Student: The target is ribosome-binding factor A from Clostridia: MAVIESEFKKALSEVISEMKDPRISGMTSVTRIEISRDLSCAKAYISVYDDEKKKKSTFETLAHAEHFIKNEIGSKISIRRLPEIRFIPDYSIEYGSRINELLKKV

The starting binder is this nanobody, numbered sequentially along its chain: QVQLVETGGGLVQAGGSLRLSCVASGGNFILIAMGWFRQAPGKERDFVAGINWNSGGTYYQDSVKGRFTISRDNAKNTVYLQMNSLKPEDTAVYYCKAVYTRPSRPSELNAVWGRGTLVTVSS

Folding the sequences together gives this model.
């Protein structure tokens, strides 16, 4: 699993960088990939270093483009089953060790 | 709707230990963070400990550092609070809180509280 997650992460990073969509922040990074054992689902943790409006447009664009992104990854890596991708904000970058602030705020 | 169920509360003597559990269930959701709060009689609900669901990073209120440990089991959507060296001032209702998002709207944060579990620490 660790090898395939690393390959998926690299492929996803390449696809995002190649999209050239102005709604996606140029400061978008894939920080971590978790793939289920049956390969049905991939959780893609995304860090966006930008204002809140641009963060929102980035995640909405990635979510809407999931099928396109999935197919592009399929052309870059050899994987037994191509998982559905869930894009998840990586709040560890934004909040760091201050998770208490997030829990109090929401 | 997402629901949280706490278990593990009870009566324990000072110096004792308890382990609380909180299970998140209900629908299609993605956990962002979970944590524990407590409310002593006549007091406001206070933050105790929190865990970043992705990284496993933790944060503790100063009064519980070194005595309490928060942990998680990702596969079970469950957060735990191991409470050691309990003191009478730890007596409270302990509430689990989760922050989560939906796959279709990943930037939209939601919160939910559990019903609470009573912890009583006797002298």
């Amino acid at each position: 699993m660790a090898v395939i997650e690393s390959e998926f992460k690299k492929a996803l990073s390449e696809v995002i960088s190649e999209m050239k969509d102005p709604r996606i922040s140029g400061m978008t990074s894939v920080t971590r990939i978790e793939i289920s054992r049956d390969l049905s689902c991939a959780k893609a943790y995304i860090s966006v270093y930008d204002d809140e409006k641009k963060k929102k447009s980035t995640f909405e664009t990635l979510a809407h483009a999931e099928h396109f992104i999935k197919n592009e990854i399929g052309s870059k890596i050899s994987i037994r089953r191509l998982p559905e991708i869930r894009f998840i904000p990586d709040y560890s970058i934004e909040y760091g060790s201050r998770i208490n602030e997030l829990l109090k705020k929401v | 709707q997402v629901q949280l169920v706490e278990t593990g509360g009870g009566l324990v003597q000072a110096g004792g230990s308890l382990r609380l559990s909180c299970v998140a269930s209900g629908g299609n959701f993605i956990l962002i963070a979970m944590g524990w709060f407590r409310q002593a009689p006549g007091k406001e609900r206070d933050f105790v400990a929190g865990i970043n669901w992705n990284s496993g990073g933790t944060y503790y209120q100063d009064s519980v550092k070194g005595r309490f440990t928060i942990s998680r089991d990702n596969a079970k959507n469950t957060v735990y609070l191991q409470m050691n060296s309990l003191k009478p001032e730890d007596t409270a209702v302990y509430y689990c809180k989760a922050v989560y998002t939906r796959p279709s709207r990943p930037s939209e944060l939601n919160a939910v509280w559990g019903r609470g579990t009573l912890v009583t620490v006797s002298s």

Tutor: The structures and effects on binding here are a model's predictions, presumably reasonable, but never measured.

Student: In the binder's CDR1, Asn28 hydrogen-bonds to target Arg86, and Gly35 grazes target Leu103. Would you expect Asn28Thr/Gly35Ser to help engagement?

Tutor: No, it should hinder engagement, and the binder has no reliable predicted position. Threonine may miss the arginine, or serine may crowd the leucine; either could be responsible.

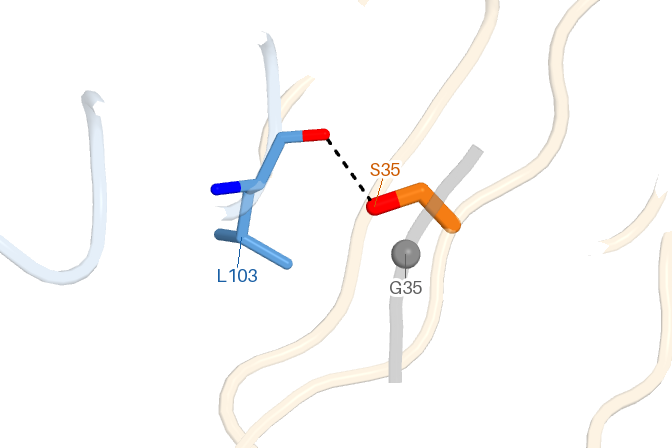
Gly35Ser beside target Leu103, with the old side chain gray, the new one orange and target residues blue. Each close-up shows one of several predicted models, with close polar atoms joined by dashes; the text goes by what most predictions agree on, which may be fewer bonds.

Student: Binder Ile51 in CDR2 brushes target Ile99, while Lys97 in CDR3 hydrogen-bonds to the backbone of target Leu103 and Val106. Is predicted binding gained or reduced with Ile51Ser/Lys97Ile?

Tutor: Reduced, with no dependable placement. Isoleucine's side chain cannot donate those hydrogen bonds at the target's C-terminus, though shrinking binder Ile51 may also hurt.

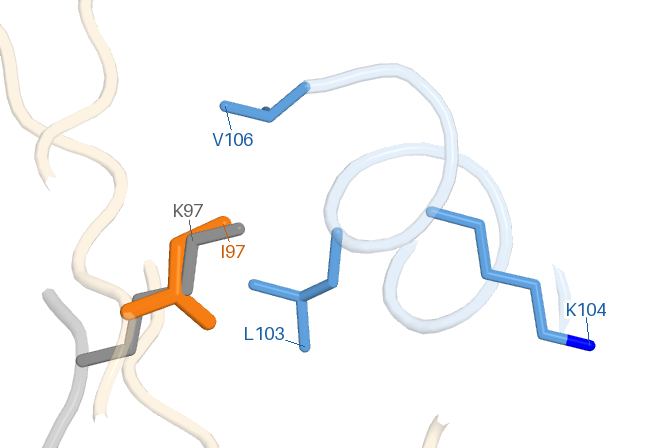
Lys97Ile with target Leu103, Lys104 and Val106.

Student: Binder Gly50 in CDR2 lightly meets target Ile99 and Leu103. Predict the outcome of Gly50Lys on complex formation.

Tutor: It is predicted to be disfavoured, and the arrangement becomes uncertain. A long, charged side chain probably finds no room against these hydrophobic helix residues.

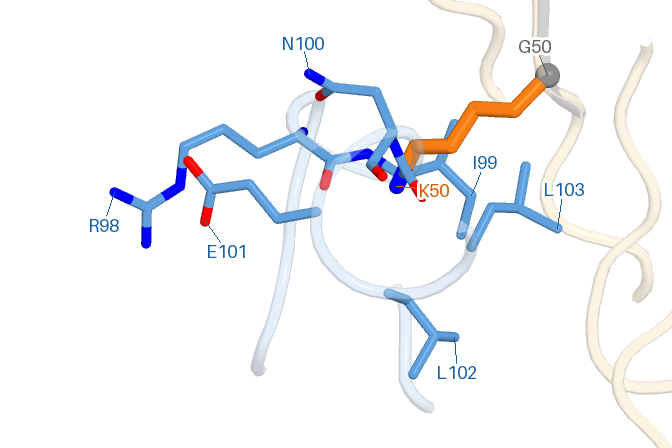
Gly50Lys overlaid on the earlier design's pose, near target Ile99, Asn100 and Leu103.

Student: Binder Asn52, also in CDR2, rests against target Ile99. Should Asn52Tyr be considered a downgrade?

Tutor: No, a large predicted upgrade, and it becomes the current lead. Tyrosine contacts target Ser92, Gly96 and Ile99 and hydrogen-bonds to the Gly96 backbone. The ring probably fills space where the target's loop meets its last helix. Binder Phe47 also gains contact with target Ile99 and Leu103, though binder Ala33 loses both and the bond from binder Asn28 to target Arg86 goes.

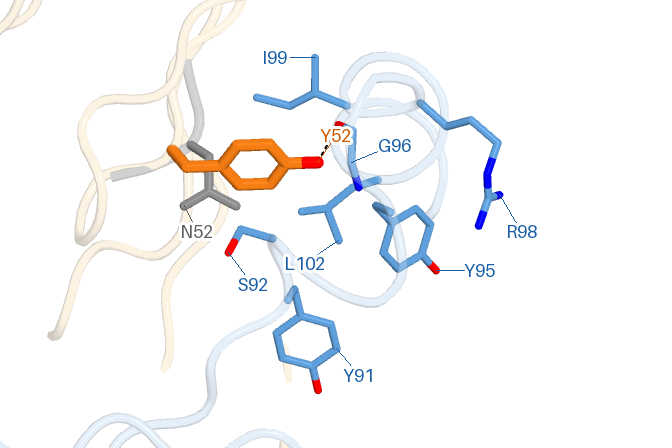
Asn52Tyr with target Ser92, Gly96 and Ile99.

Student: Binder Ile51 skims target Ile99, and Arg105 in CDR3 has no lasting contact. How would predicted binding shift with Ile51Asp/Arg105Asn?

Tutor: It would likely weaken greatly, leaving no trustworthy arrangement. The contacts explain little. Position 51 usually faces a nanobody's core, so polar replacements might unsettle CDR2, but neither serine nor aspartate appears alone.

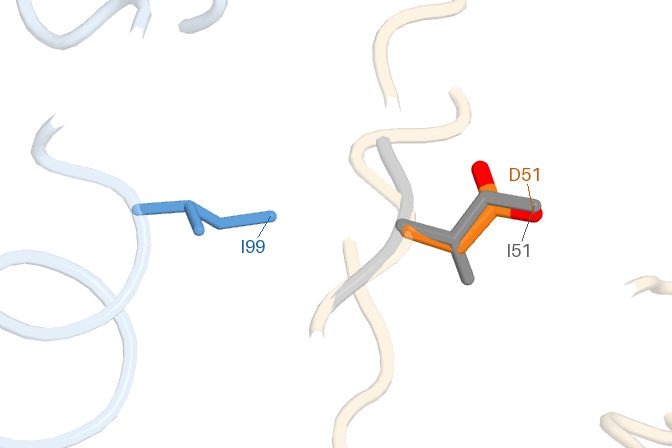
Ile51Asp overlaid on the earlier design's pose, near target Ile99.

Student: In CDR3, binder Ser107 lies against target Phe59, and Ala111 against target Val106. Would you expect Ser107Thr/Ala111Gly to help?

Tutor: Yes, it should help, and both changes join the current lead. Threonine keeps the Phe59 contact, while glycine only brushes Val106. Binder Tyr52 adds target Tyr91 and Tyr95, and binder Ala33 regains target Ile99. Threonine's extra methyl may suit the aromatic ring, or glycine may let the loop settle; the credit cannot be divided.

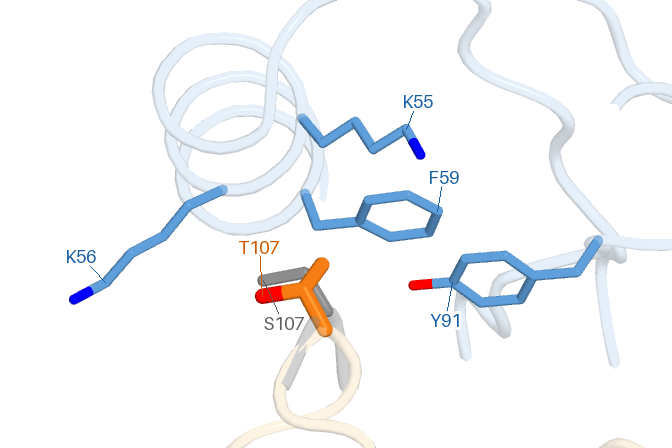
Ser107Thr with target Lys55, Lys56 and Phe59.

Student: Binder Tyr52 now touches target Tyr91, Ser92, Tyr95, Gly96, Ile99 and Leu102, with its hydrogen bond to Gly96. Is predicted binding gained or reduced with Tyr52Ser?

Tutor: Greatly reduced. Serine keeps only Ile99, and binder Phe47 slips off target Ile99 and Leu103. A hydroxyl on so short a side chain apparently cannot replace the ring's reach and surface.

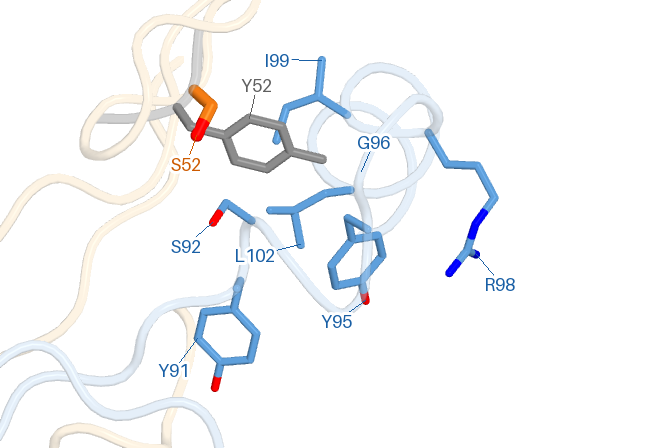
Tyr52Ser with target Tyr91, Gly96, Ile99 and Leu102.

Student: Binder Ile30 in CDR1 sits against Ile88 on a target strand. What does Ile30Leu do to complex formation?

Tutor: It is predicted to be disfavoured. Leucine still touches Ile88, but binder Tyr52 loses target Tyr91 and Tyr95, and binder Phe47 loses target Leu103. Different branching may nudge the whole binder, so equal size is no guarantee of equal fit.

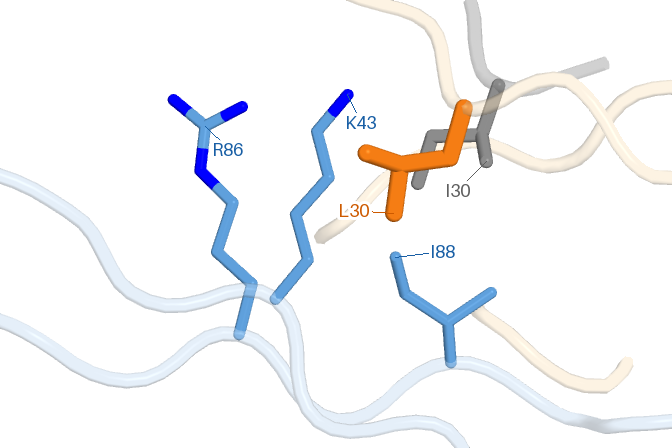
Ile30Leu with target Lys43, Arg86 and Ile88.

Student: Binder Lys97 leans on target Leu103 and hydrogen-bonds to the backbone there and at Val106. Binder Arg102 in CDR3 has no consistent partner. Is Lys97Arg/Arg102Pro a downgrade from the current lead?

Tutor: No, a predicted upgrade, and both carry forward. Arginine keeps lysine's contacts, proline makes no lasting ones, and binder Val99 loses target Val106, so the contacts don't explain the gain. Arginine may cap the helix end better, or proline may stiffen CDR3.

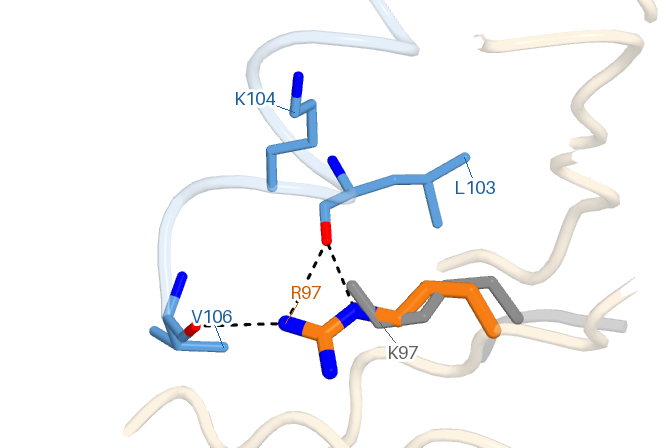
Lys97Arg with target Leu103, Lys104 and Val106.

Student: Binder Tyr52 spans the target's loop and helix, and Arg97 holds the backbone of target Leu103 and Val106. How would predicted binding shift with Tyr52Met/Arg97Gly?

Tutor: It would likely weaken sharply. Methionine retains target Tyr91, Ser92, Ile99 and Leu102 but loses Gly96 and its hydrogen bond. Glycine merely grazes Leu103. Losing hydrogen bonds at both sites probably outweighs a new one from binder Ser55 to target Ser92.

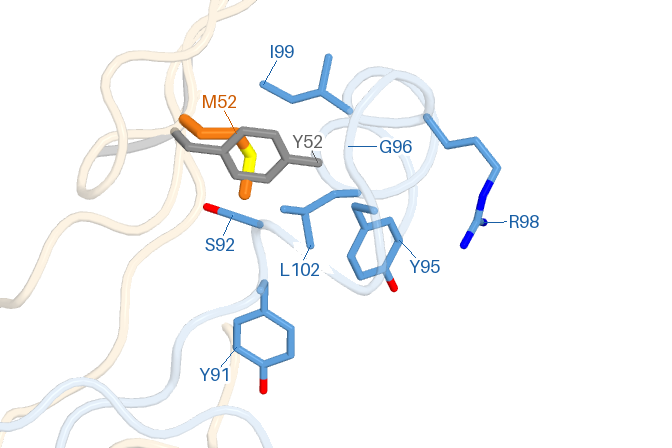
Tyr52Met with target Tyr91, Ser92, Gly96 and Ile99.

Student: Binder Ala33 in CDR1 contacts target Ile99, and binder Val99 in CDR3 contacts target Leu103. Would you expect Ala33Met/Val99Trp to help?

Tutor: No, it should hinder engagement severely, and the binder's placement becomes unclear. Both residues already meet the helix, so added bulk at either could push it away.

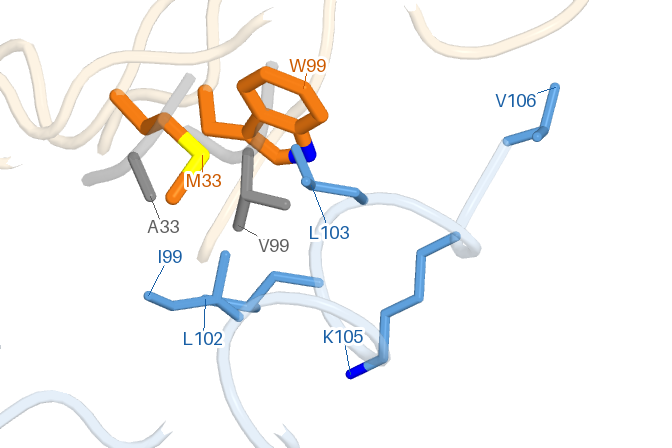
Ala33Met/Val99Trp with target Ile99, Leu102, Leu103 and Val106.

Student: Binder Tyr52 bonds to target Gly96 and touches its neighbours. Binder Asn54 in CDR2 has a backbone hydrogen bond with target Arg32 and touches target Tyr45. Is predicted binding gained or reduced with Tyr52Asn/Asn54Glu?

Tutor: Reduced, by a lot. Asparagine at 52 keeps only target Ile99. Glutamate forms a salt bridge with Arg32 and a hydrogen bond with Tyr45, but sits near the like charge of target Glu34. Losing the tyrosine probably dominates, given its earlier effect alone, so glutamate's own worth stays open.

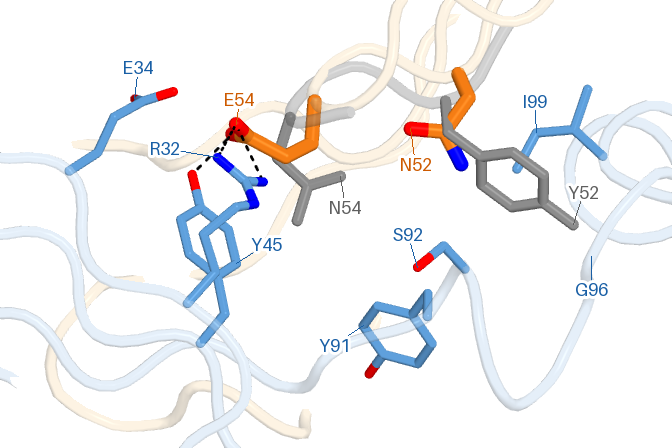
Tyr52Asn/Asn54Glu with target Arg32, Glu34, Tyr45 and Ile99.

Student: Binder Gly50 just reaches target Ile99 and Leu103, and binder Tyr59 in CDR2 covers target Gly96, Ser97 and Ile99. Predict the outcome of Gly50Gln/Tyr59Met.

Tutor: Complex formation is predicted to be strongly disfavoured, with no credible docking. Glutamine may crowd the helix, as suspected for lysine, and methionine lacks tyrosine's flat face.

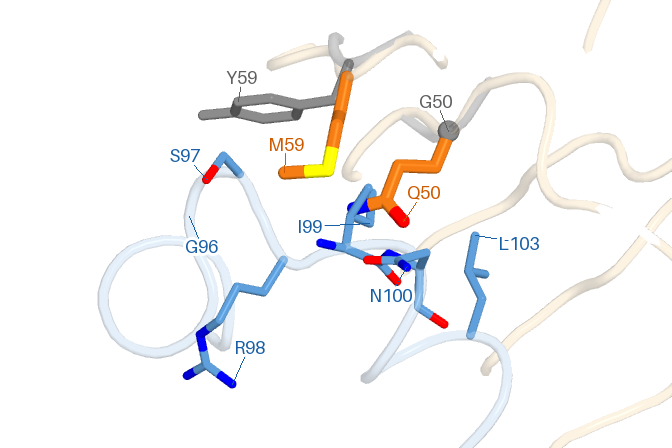
Gly50Gln/Tyr59Met overlaid on the earlier design's pose, near target Gly96, Ser97, Ile99 and Leu103.

Student: Binder Ile32 in CDR1 meets target Tyr91, and binder Asn54 meets target Arg32 and Tyr45. Should Ile32Trp/Asn54Ile count as a downgrade?

Tutor: Yes, a large predicted downgrade, without a reliable complex. Tryptophan may be too big beside Tyr91, and branched isoleucine may distort the CDR2 turn that bonds to the arginine.

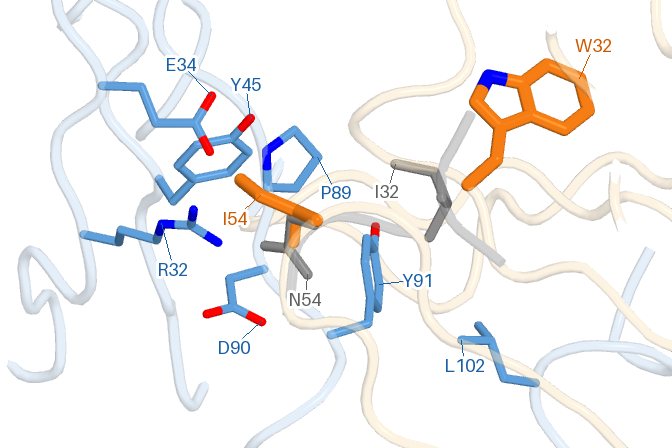
Ile32Trp/Asn54Ile overlaid on the earlier design's pose, near target Arg32, Tyr45 and Tyr91.

Student: In CDR3, binder Pro106 rests on target Phe59 and Pro89, and Leu109 on target Tyr91 and Lys105. How would predicted binding shift with Pro106Arg/Leu109Ile?

Tutor: It would likely weaken a great deal. Arginine loses both of proline's partners and only skims target Phe87. Isoleucine keeps Tyr91 and trades Lys105 for target Val106. Replacing a compact ring with a flexible, charged chain on a hydrophobic patch seems the likelier cause.

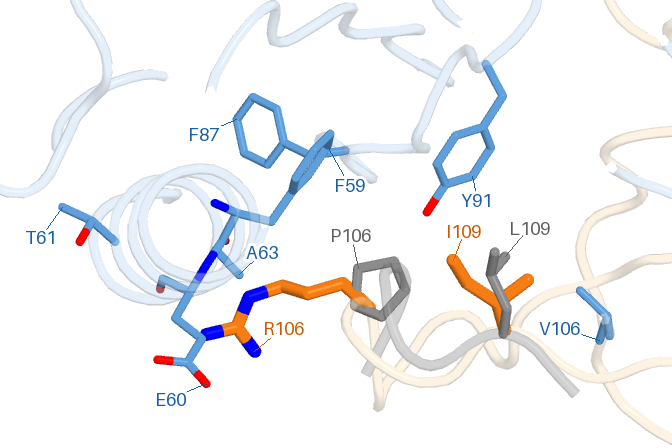
Pro106Arg/Leu109Ile with target Phe59, Phe87, Tyr91 and Val106.

Student: Binder Tyr59 lies over target Gly96, Ser97 and Ile99, and binder Arg97 bonds to the backbone of target Leu103 and Val106. Would you expect Tyr59Asn/Arg97Trp to help?

Tutor: No, it should hinder engagement badly, and the model finds no convincing fit. Asparagine offers less surface, while tryptophan is uncharged and probably ill-shaped for those backbone bonds.

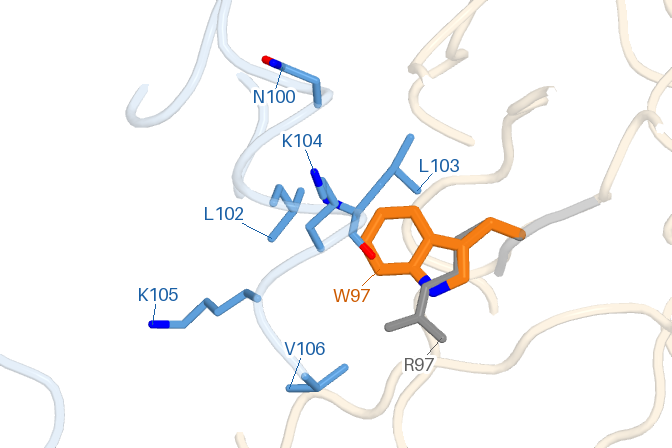
Arg97Trp overlaid on the earlier design's pose, near target Leu103, Lys104 and Val106.

Student: Binder Ile30 touches target Ile88, and binder Thr107 touches target Phe59. Is predicted binding gained or reduced with Ile30Ser/Thr107Ser?

Tutor: Reduced. Ser30 still meets Ile88, but Ser107 moves from Phe59 to target Lys56, and binder Pro106 loses target Pro89. Binder Asn28 regains its bond to target Arg86, which apparently cannot offset the smaller hydrophobic surface.

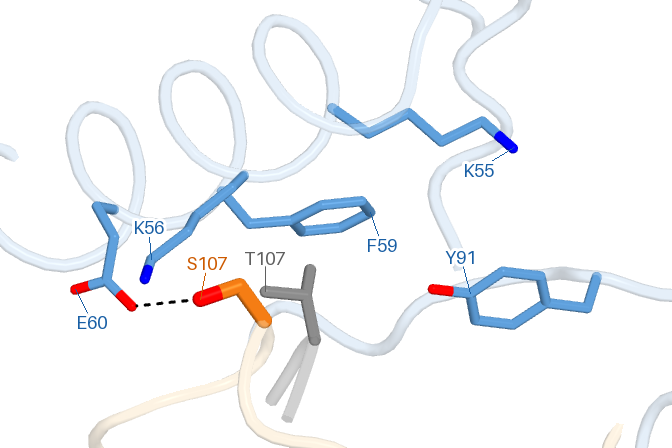
Thr107Ser with target Lys55, Lys56 and Phe59.

Student: Binder Gly50 sits lightly against target Ile99 and Leu103, and binder Thr107 against target Phe59. What does Gly50Ile/Thr107Ile do to complex formation?

Tutor: It is predicted to be strongly disfavoured, with the binding position unresolved. Lysine, glutamine and isoleucine at 50 all accompany losses, suggesting a lack of space whatever the chemistry. Isoleucine at 107 cannot be judged separately.

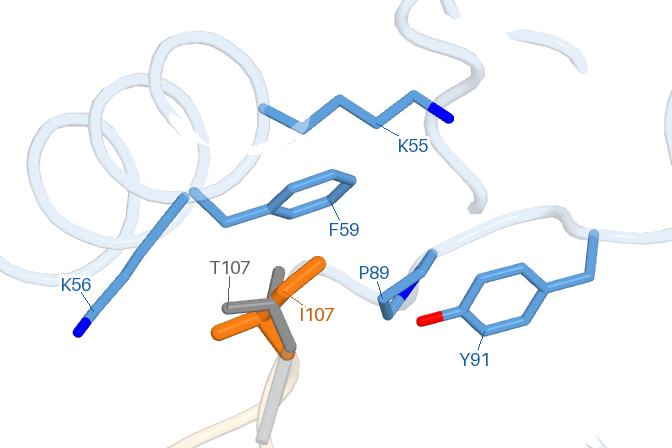
Thr107Ile with target Lys56, Phe59 and Pro89.

Student: Which candidate is best overall?

Tutor: The one carrying Asn52Tyr/Lys97Arg/Arg102Pro/Ser107Thr/Ala111Gly. It is predicted to bind far better than the start, with a confidently modelled interface: QVQLVETGGGLVQAGGSLRLSCVASGGNFILIAMGWFRQAPGKERDFVAGIYWNSGGTYYQDSVKGRFTISRDNAKNTVYLQMNSLKPEDTAVYYCRAVYTPPSRPTELNGVWGRGTLVTVSS

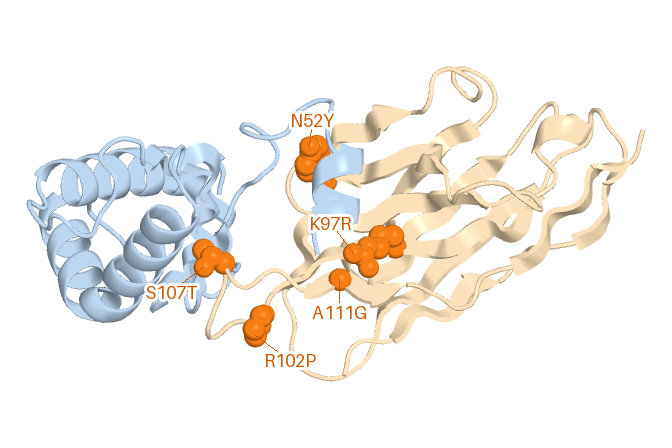
The whole final complex, with the target pale blue, the binder pale orange and side chains that differ from the start as orange spheres.

Student: What does this target want from a binder?

Tutor: The predictions favour close hydrophobic cover of its C-terminal helix and the preceding loop. The clearest preference is tyrosine at binder position 52, reaching from target Tyr91 to Leu102 and bonding to the Gly96 backbone. Binder Phe37, Phe47 and Tyr59 add aromatic cover, while compact Ala33 and Val99 meet target Ile99 and Leu103. Binder position 97 appears to need a long, positive hydrogen-bond donor for the backbone of target Leu103 and Val106.

Around that centre, the favoured design places binder Ile30 on target Ile88, binder Ile32 and Leu109 on target Tyr91, binder Pro106 and Thr107 on target Phe59, and binder Asn54 beside target Arg32.

The predictions argue against enlarging binder Gly50, shrinking Tyr52 or swapping Ile30 for leucine. Less certainly, since these changes come in pairs, they discourage bulk at binder positions 32, 33 and 99, polar residues at 51, loss of the ring at 59, an uncharged residue at 97 and arginine at 106.